The target was a response regulator from Bacteroidota.

Target sequence: MKKVKILLVDDDTTYLFITKKILEQQQNVEQINTFMNGLEALTYLKEHSKEENNLPNILFLDLFMPIMDGWEFLDEFKEVKSNHLNKITIYICTSSISPHDVERAKNISSVSGYIIKPISKIKLVDILNQYIN

Starting nanobody (VHH), numbered sequentially along the chain: AVQLQASGGGFVQPGGSLRLSCAASGFTLSNQGMGWFRQAPGKEREFVSYINANGGTTYYADSVKGRFTISRDNSKNTVYLQMNSLRAEDTATYYCAKLILLVDDFSEENFAYWGQGTQVTVSS

This is the structural model for those sequences.
């Protein structure tokens, strides 16, 4: 069975706790890392950009975070030249229901989807079950 | 640049069949939900069919159920629409698009990366 490495990037500690507990119960989840802002996440990804085993397969990215928000993260992420980073599936997972934010996400090729919080266990499991390389 | 390229359209008689293809360049279709839409002259673009990332779930508009089959081959980075028992009312430009807003609503505003589409003409 394929094992999935997940990165959660969000400053909401309640979201991180609940989501991590749901994911830990799934047999196909190998690893879950968390960061509370875009800068920490970006720094980690850059440091491991040549080491596929330390990179996530799926990244859940909030838009509203201190220090470096989700949009700033996406802008910096696209400038990092790495074949391994390009394989990461990125979902925006945020409380924003703004049509402007959704439209902006449509124009970012590294974004695989846009999910409005709260994210249900059913939705998380569906995403994991659809993951195929 | 990121693009979806629909192809396989053409002229066909009523009752005939066509197979449309949707190929992606600039991104991988695996882990992506994909849809087919169509637009006849003077009409709004309408939903035709949807397939989820691994092909395990499909949806069809009522007007095409039983006649059209959506499928995908992720190793070829391609989504297909097999159209059988074609009718004059199936005449339209057919588009493929990527689902971006992950809700249970297949309105066109939830999809992106629209290409130029491919023309299907069903006539005697």
């Amino acid at each position: 069975m394929k094992k999935v490495k997940i990165l959660l990037v969000d400053d909401d500690t309640t979201y991180l706790f609940i989501t991590k507990k749901i994911l830990e119960q799934q047999q196909n989840v190998e690893q879950i890392n968390t960061f509370m802002n875009g800068l920490e996440a970006l720094t980690y990804l850059k440091e491991h950009s040549k080491e596929e085993n330390n990179l996530p397969n799926i990244l859940f990215l909030d838009l509203f975070m201190p220090i470096m928000d989700g949009w700033e993260f996406l802008d910096e992420f696209k400038e990092v030249k790495s074949n391994h980073l390009n394989k990461i599936t990125i979902y925006i997972c945020t409380s924003s229901i703004s049509p402007h934010d959704v439209e902006r996400a449509k124009n970012i090729s590294s974004v695989s989807g846009y999910i409005i919080k709260p994210i249900s266990k059913i939705k998380l499991v569906d995403i994991l079950n659809q993951y195929i390389n | 640049a990121v693009q979806l390229q629909a192809s396989g359209g053409g002229f066909v008689q009523p009752g005939g069949s066509l197979r449309l293809s949707c190929a992606a360049s600039g991104f991988t279709l695996s882990n992506q939900g994909m849809g087919w839409f169509r637009q006849a002259p003077g009409k709004e673009r309408e939903f035709v069919s949807y397939i989820n990332a691994n092909g395990g779930t499909t949806y069809y508009a009522d007007s095409v159920k039983g006649r059209f089959t959506i499928s995908r081959d992720n190793s070829k980075n391609t989504v297909y629409l097999q159209m059988n028992s074609l009718r004059a009312e199936d005449t339209a430009t057919y588009y493929c698009a990527k689902l971006i807003l992950l809700v249970d609503d297949f309105s066109e505003e939830n999809f992106a990366y629209w290409g130029q589409g491919t023309q299907v003409t069903v006539s005697s």

All structures and outcomes here were computed predictions, not laboratory measurements.

## Design 1: N31L and F111L

The variant carrying N31L and F111L was predicted to bind far worse than the starting nanobody, which remained the template. In CDR1, Asn31 had hydrogen-bonded to target Thr89, while Phe111 in CDR3 had only grazed target Lys106. The variant could not be placed reliably on the target, and this design alone could not apportion the loss.

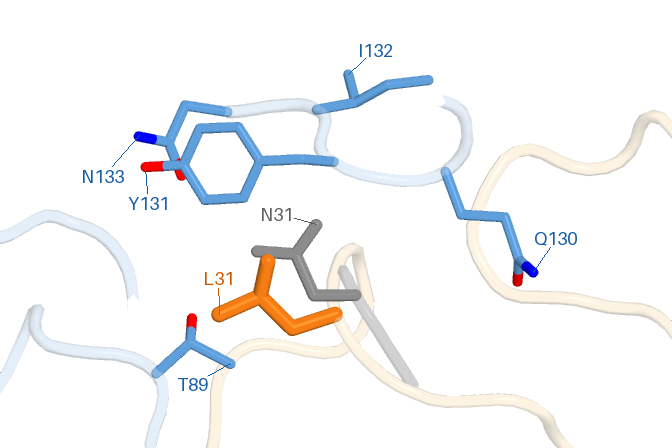
N31L overlaid on the template's pose near target Thr89, Tyr131 and Ile132, with the old side chain gray, the new one orange and target residues blue. Each close-up shows one of several predicted models, with close polar atoms joined by dashes; the text counts only contacts that most of the models share.

## Design 2: L102N and Y113R

What L102N and Y113R did was sharply reduce predicted binding. In CDR3, Leu102 had rested against target Tyr91 and Ile115 and paired backbones with target Tyr114, while Tyr113 had hydrogen-bonded to the target backbone at Lys106 and Ile108. No dependable pose emerged. A polar asparagine may have suited that hydrophobic patch poorly, but neither mutation was tried alone.

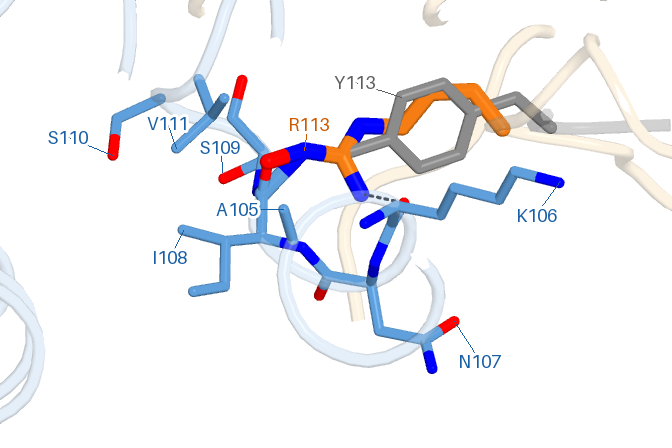
Y113R beside target Lys106, Asn107, Ile108 and Ser109.

## Design 3: F111V

Within the binder, F111V greatly decreased predicted affinity. The binding pose became uncertain, which Phe111's marginal contact with target Lys106 did not explain. Since design 1 also removed this ring, it may have supported the shape of CDR3.

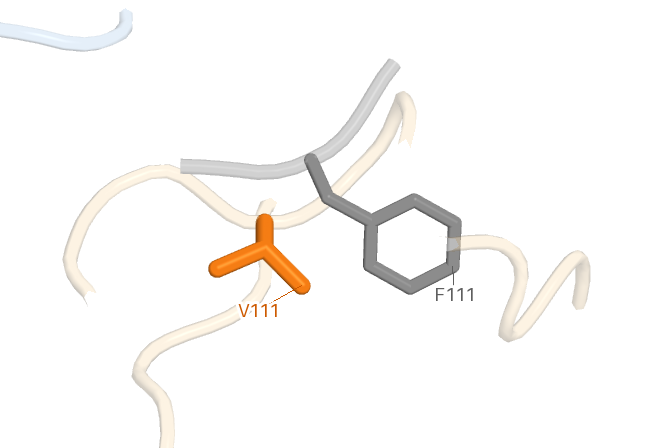
F111V, with no target residue near enough to draw.

## Design 4: N54D

The predicted outcome for N54D, compared with the template, was a loss. Asn54 in CDR2 had leaned on target Gln130, and the variant had no convincing pose. Aspartate is nearly the same size as asparagine, so the added charge or the missing hydrogen-bond donor was a plausible cause.

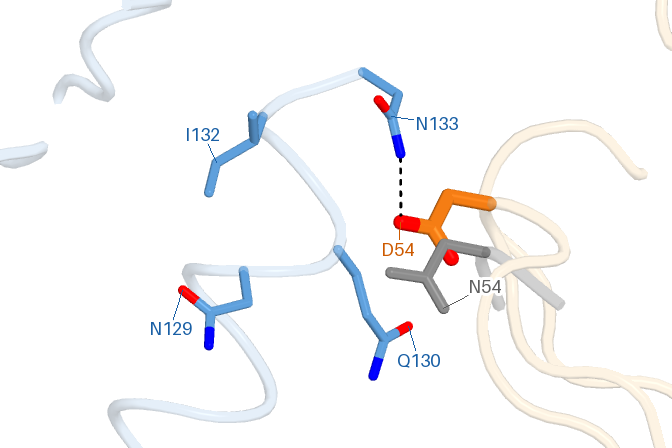
N54D near target Asn129, Gln130 and Ile132.

## Design 5: Q32K and S107R

With Q32K and S107R in place, modelled binding was weaker than the template's. Gln32 in CDR1 had sat against target Ser112 and hydrogen-bonded to it, whereas Ser107 in CDR3 had no consistent partner. Disturbing that bond was one possible explanation, but the new pose was unresolved and the mutations were not separated.

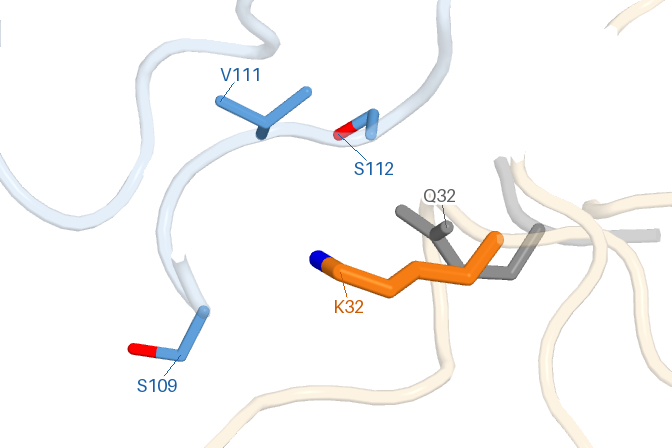
Q32K near target Ser109, Val111 and Ser112.

## Design 6: N54L and I100Q

After N54L and I100Q, the binder was expected to bind much more loosely. Asn54 had touched target Gln130, and Ile100 in CDR3 had lain against target Lys106 while pairing backbones with target Tyr114. The variant's placement was unreliable. Either losing the amide at 54 or adding polarity at 100 could have been responsible.

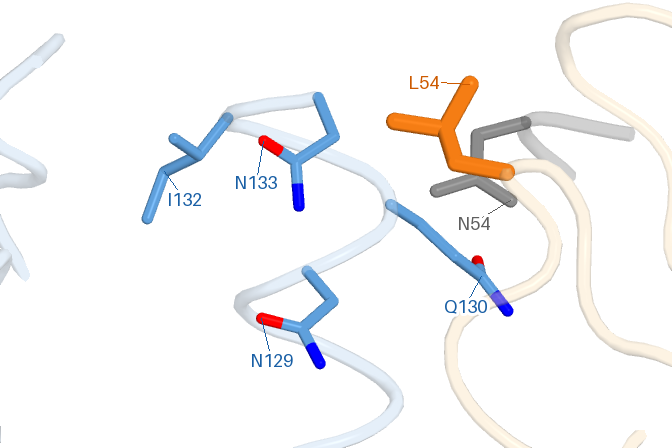
N54L near target Asn129, Gln130 and Ile132.

## Design 7: I100M

The I100M variant was predicted to bind better and became the template. Met100 kept the contact with target Lys106 and the backbone bond to Tyr114, and also reached target Gly113. Elsewhere, the backbone of binder Phe111 gained a hydrogen bond to target Lys106, while binder Lys98 lost its bond to the backbone of target Val111. A flexible, unbranched hydrophobic side chain apparently fitted this surface better.

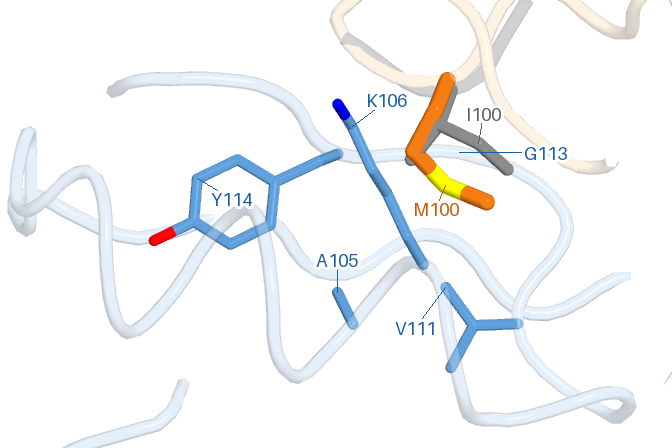
I100M among target Lys106, Val111, Gly113 and Tyr114.

## Design 8: G33R

What G33R did was boost predicted binding, and it was carried forward. Gly33 in CDR1 had made no lasting contact, but arginine hydrogen-bonded to target Tyr91 and formed a salt bridge with target Asp126. Its length and charge probably let it engage groups previously out of reach. Binder Lys98 also recovered its bond and Leu102 added contacts with target Gly113 and Lys123, although CDR2 lost interactions with target Gln130.

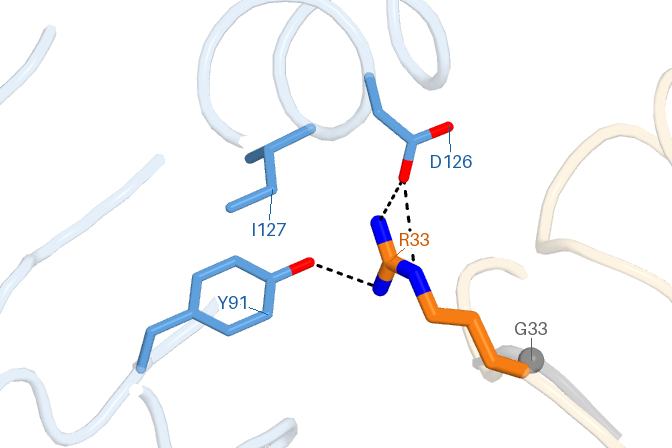
G33R with target Tyr91, Asp126 and Ile127.

## Design 9: R33H

The R33H mutation steeply decreased computed affinity, so arginine stayed. No trustworthy pose replaced the one in which Arg33 engaged target Tyr91 and Asp126. Histidine, shorter and mostly uncharged, presumably could not reproduce those interactions.

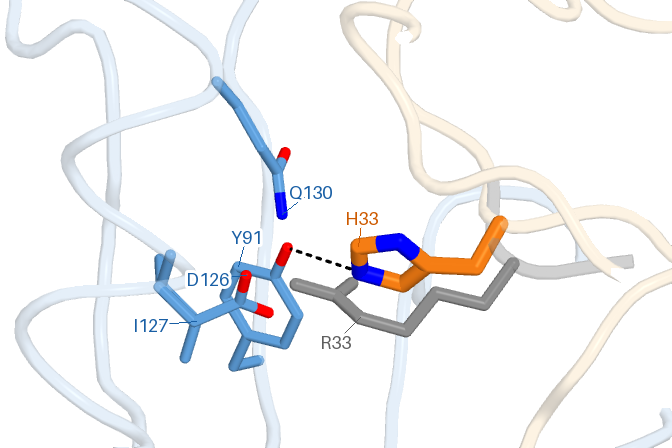
R33H with target Tyr91, Asp126 and Gln130.

## Design 10: E109Y

Against the template, the predicted result for E109Y was a large loss. Glu109 in CDR3 had hydrogen-bonded through its backbone to target Lys106, whereas tyrosine made no persistent contact. The binder shifted, and Arg33 lost its links to target Tyr91 and Asp126. New hydrogen bonds from binder Asn31, Gln32 and Lys98 evidently did not compensate. The bulky ring may have disturbed the loop.

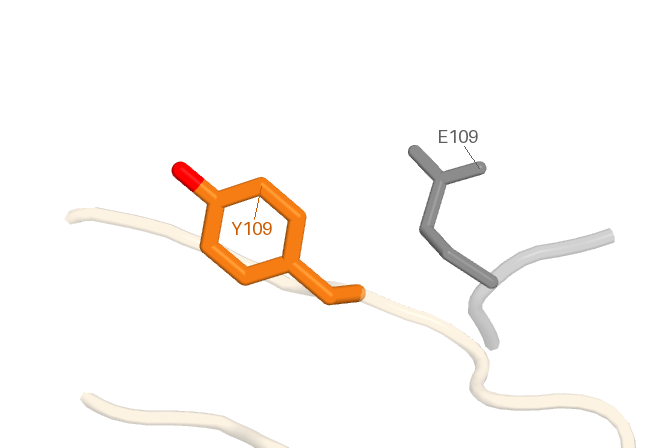
E109Y, with the old binder overlaid on the new pose and no target residue near enough to draw.

## Design 11: L99T

With L99T in place, predicted binding was far weaker than the template's. Leu99 in CDR3 had only brushed target Ser112, so its contacts did not explain why the pose became uncertain. Like Phe111, it may have braced the loop from within.

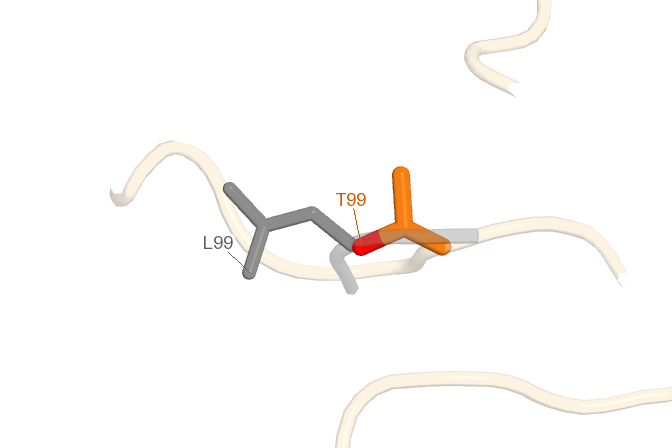
L99T, with no target residue within drawing range.

## Design 12: L101I

After L101I, the binder was expected to bind more loosely. Leu101 in CDR3 had nestled against target Val102, Tyr114 and Ile116, but isoleucine no longer reached Ile116. Binder Phe111 also lost its backbone bond to target Lys106, although CDR2 regained contacts with target Gln130. Branching closer to the backbone seemed to cover this hydrophobic patch less well.

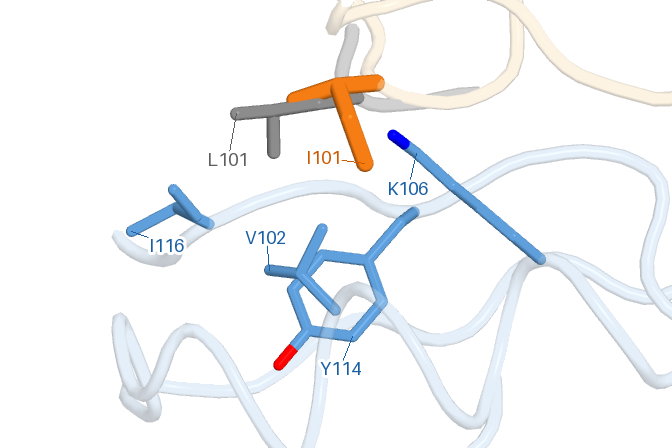
L101I beside target Val102, Tyr114 and Ile116.

## Design 13: N52D and Y113F

The variant with N52D and Y113F was predicted to bind better, and both entered the template. In CDR2, Asn52 had skimmed target Asp126, whereas Asp52 settled against target Gln130. Binder Tyr113 by then only grazed the target, and phenylalanine lay more firmly on target Lys106, Asn107 and Ser109, suggesting that the hydroxyl was dispensable.

CDR1 gained contacts with target Ser109, Ser112 and Ile132, while binder Leu102 lost its packing against target Lys123 and Phe111 its bond to target Lys106. Neither mutation could be credited separately.

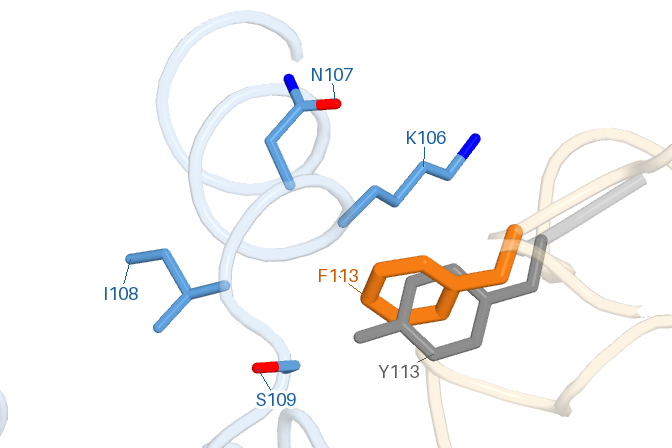
Y113F beside target Lys106, Asn107, Ile108 and Ser109.

## Design 14: E109S

The effect of E109S was to boost modelled binding, and it joined the template. Serine kept the backbone hydrogen bond to target Lys106. The new contacts arose elsewhere: binder Asn31, Arg33 and Met100 settled against target Tyr131, Tyr91 and Val111, respectively. Taken with E109Y, this suggested that a small side chain here helped the rest of the interface seat.

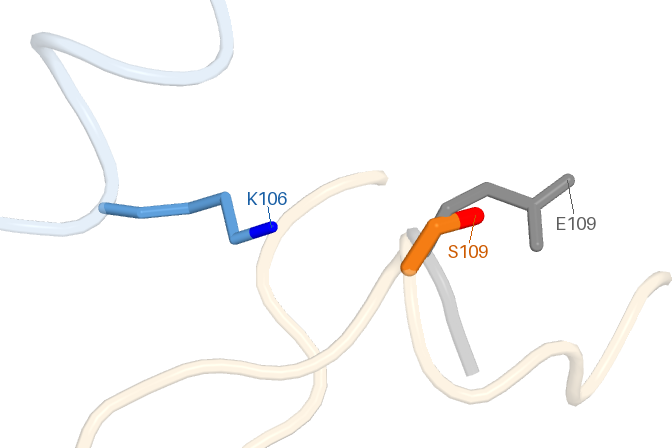
E109S with target Lys106.

## Design 15: A53T

Within the binder, A53T greatly decreased predicted affinity. Ala53 in CDR2 had sat against target Gln130 and bonded to it through its own backbone. Threonine hydrogen-bonded to Gln130 but lost the packing. Binder Asn54 gained a bond to that residue's backbone, while Asn31 lost its hold on target Tyr131 and Ile132. The larger, branched side chain may have pried neighboring CDR1 away.

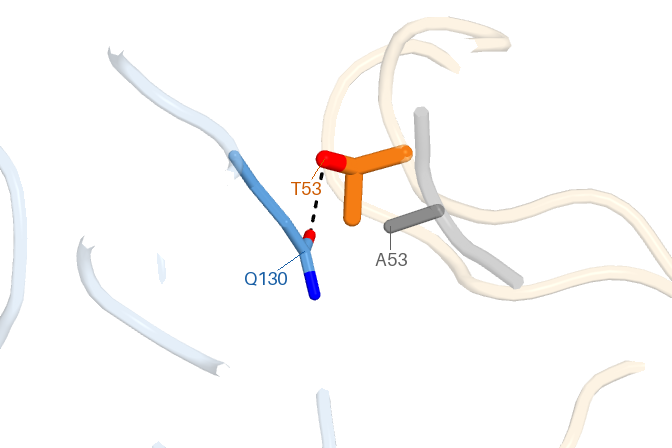
A53T with target Gln130.

## Design 16: L102Y

The computed outcome for L102Y, relative to the template, was a large loss. Tyrosine kept leucine's backbone bonds and its contacts with target Tyr91 and Ile115. It gave up target Gly113 but reached Lys123 and Ile127 and hydrogen-bonded to Asp126 and Gln130, so the local contacts did not readily explain the result. Binder Asn31, however, traded target Tyr131 and Ile132 for Thr89, hinting that the larger ring unsettled CDR1.

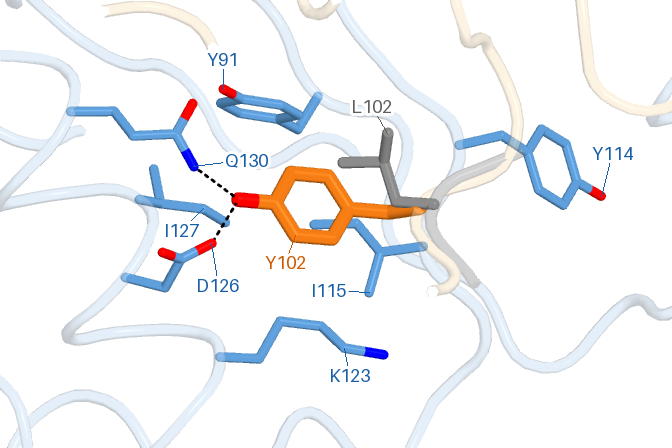
L102Y among target Tyr91, Ile115, Lys123, Asp126 and Gln130.

## The resulting binder

Design 14 was the best overall. It carried G33R, N52D, I100M, E109S and Y113F, had a confidently modelled interface, and was predicted to bind far better than the starting nanobody.

Final sequence: AVQLQASGGGFVQPGGSLRLSCAASGFTLSNQRMGWFRQAPGKEREFVSYIDANGGTTYYADSVKGRFTISRDNSKNTVYLQMNSLRAEDTATYYCAKLMLLVDDFSESNFAFWGQGTQVTVSS

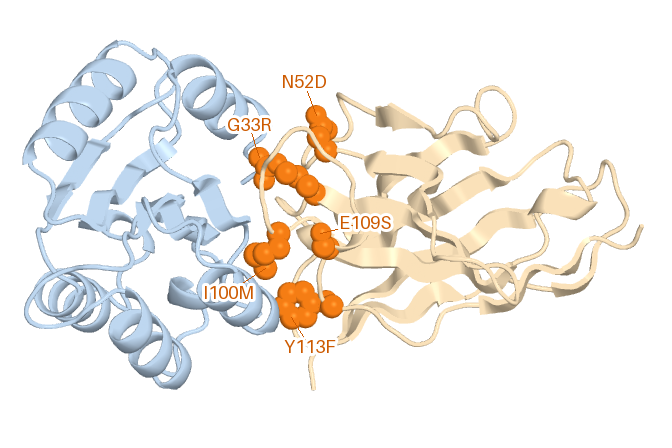
The whole final complex, with the target pale blue, the binder pale orange and side chains that differ from the start as orange spheres.

## What the predictions favored

The predictions favored a hydrophobic CDR3 segment at positions 100 to 102, pairing backbones with the target strand at Tyr114. Shape appeared to matter: methionine beat isoleucine at 100, and leucine beat isoleucine at 101 and tyrosine at 102. Around target Lys106, they favored a small serine at binder position 109 and phenylalanine at 113, the latter tested only alongside N52D.

In CDR1, they favored a long, positive arginine at 33, facing target Tyr91, although its salt bridge to target Asp126 was not among the final contacts. The best design retained polar Asn31, Gln32 and Lys98 for hydrogen bonds to target Ile132, Ser112 and Val111, respectively, with Asp52, a small Ala53 and a neutral Asn54 around target Gln130.

The predictions disfavored added bulk at binder positions 53, 102 and 109, histidine at 33 and aspartate at 54. They also argued against shrinking binder Leu99 or Phe111, even though both made little direct contact with the target.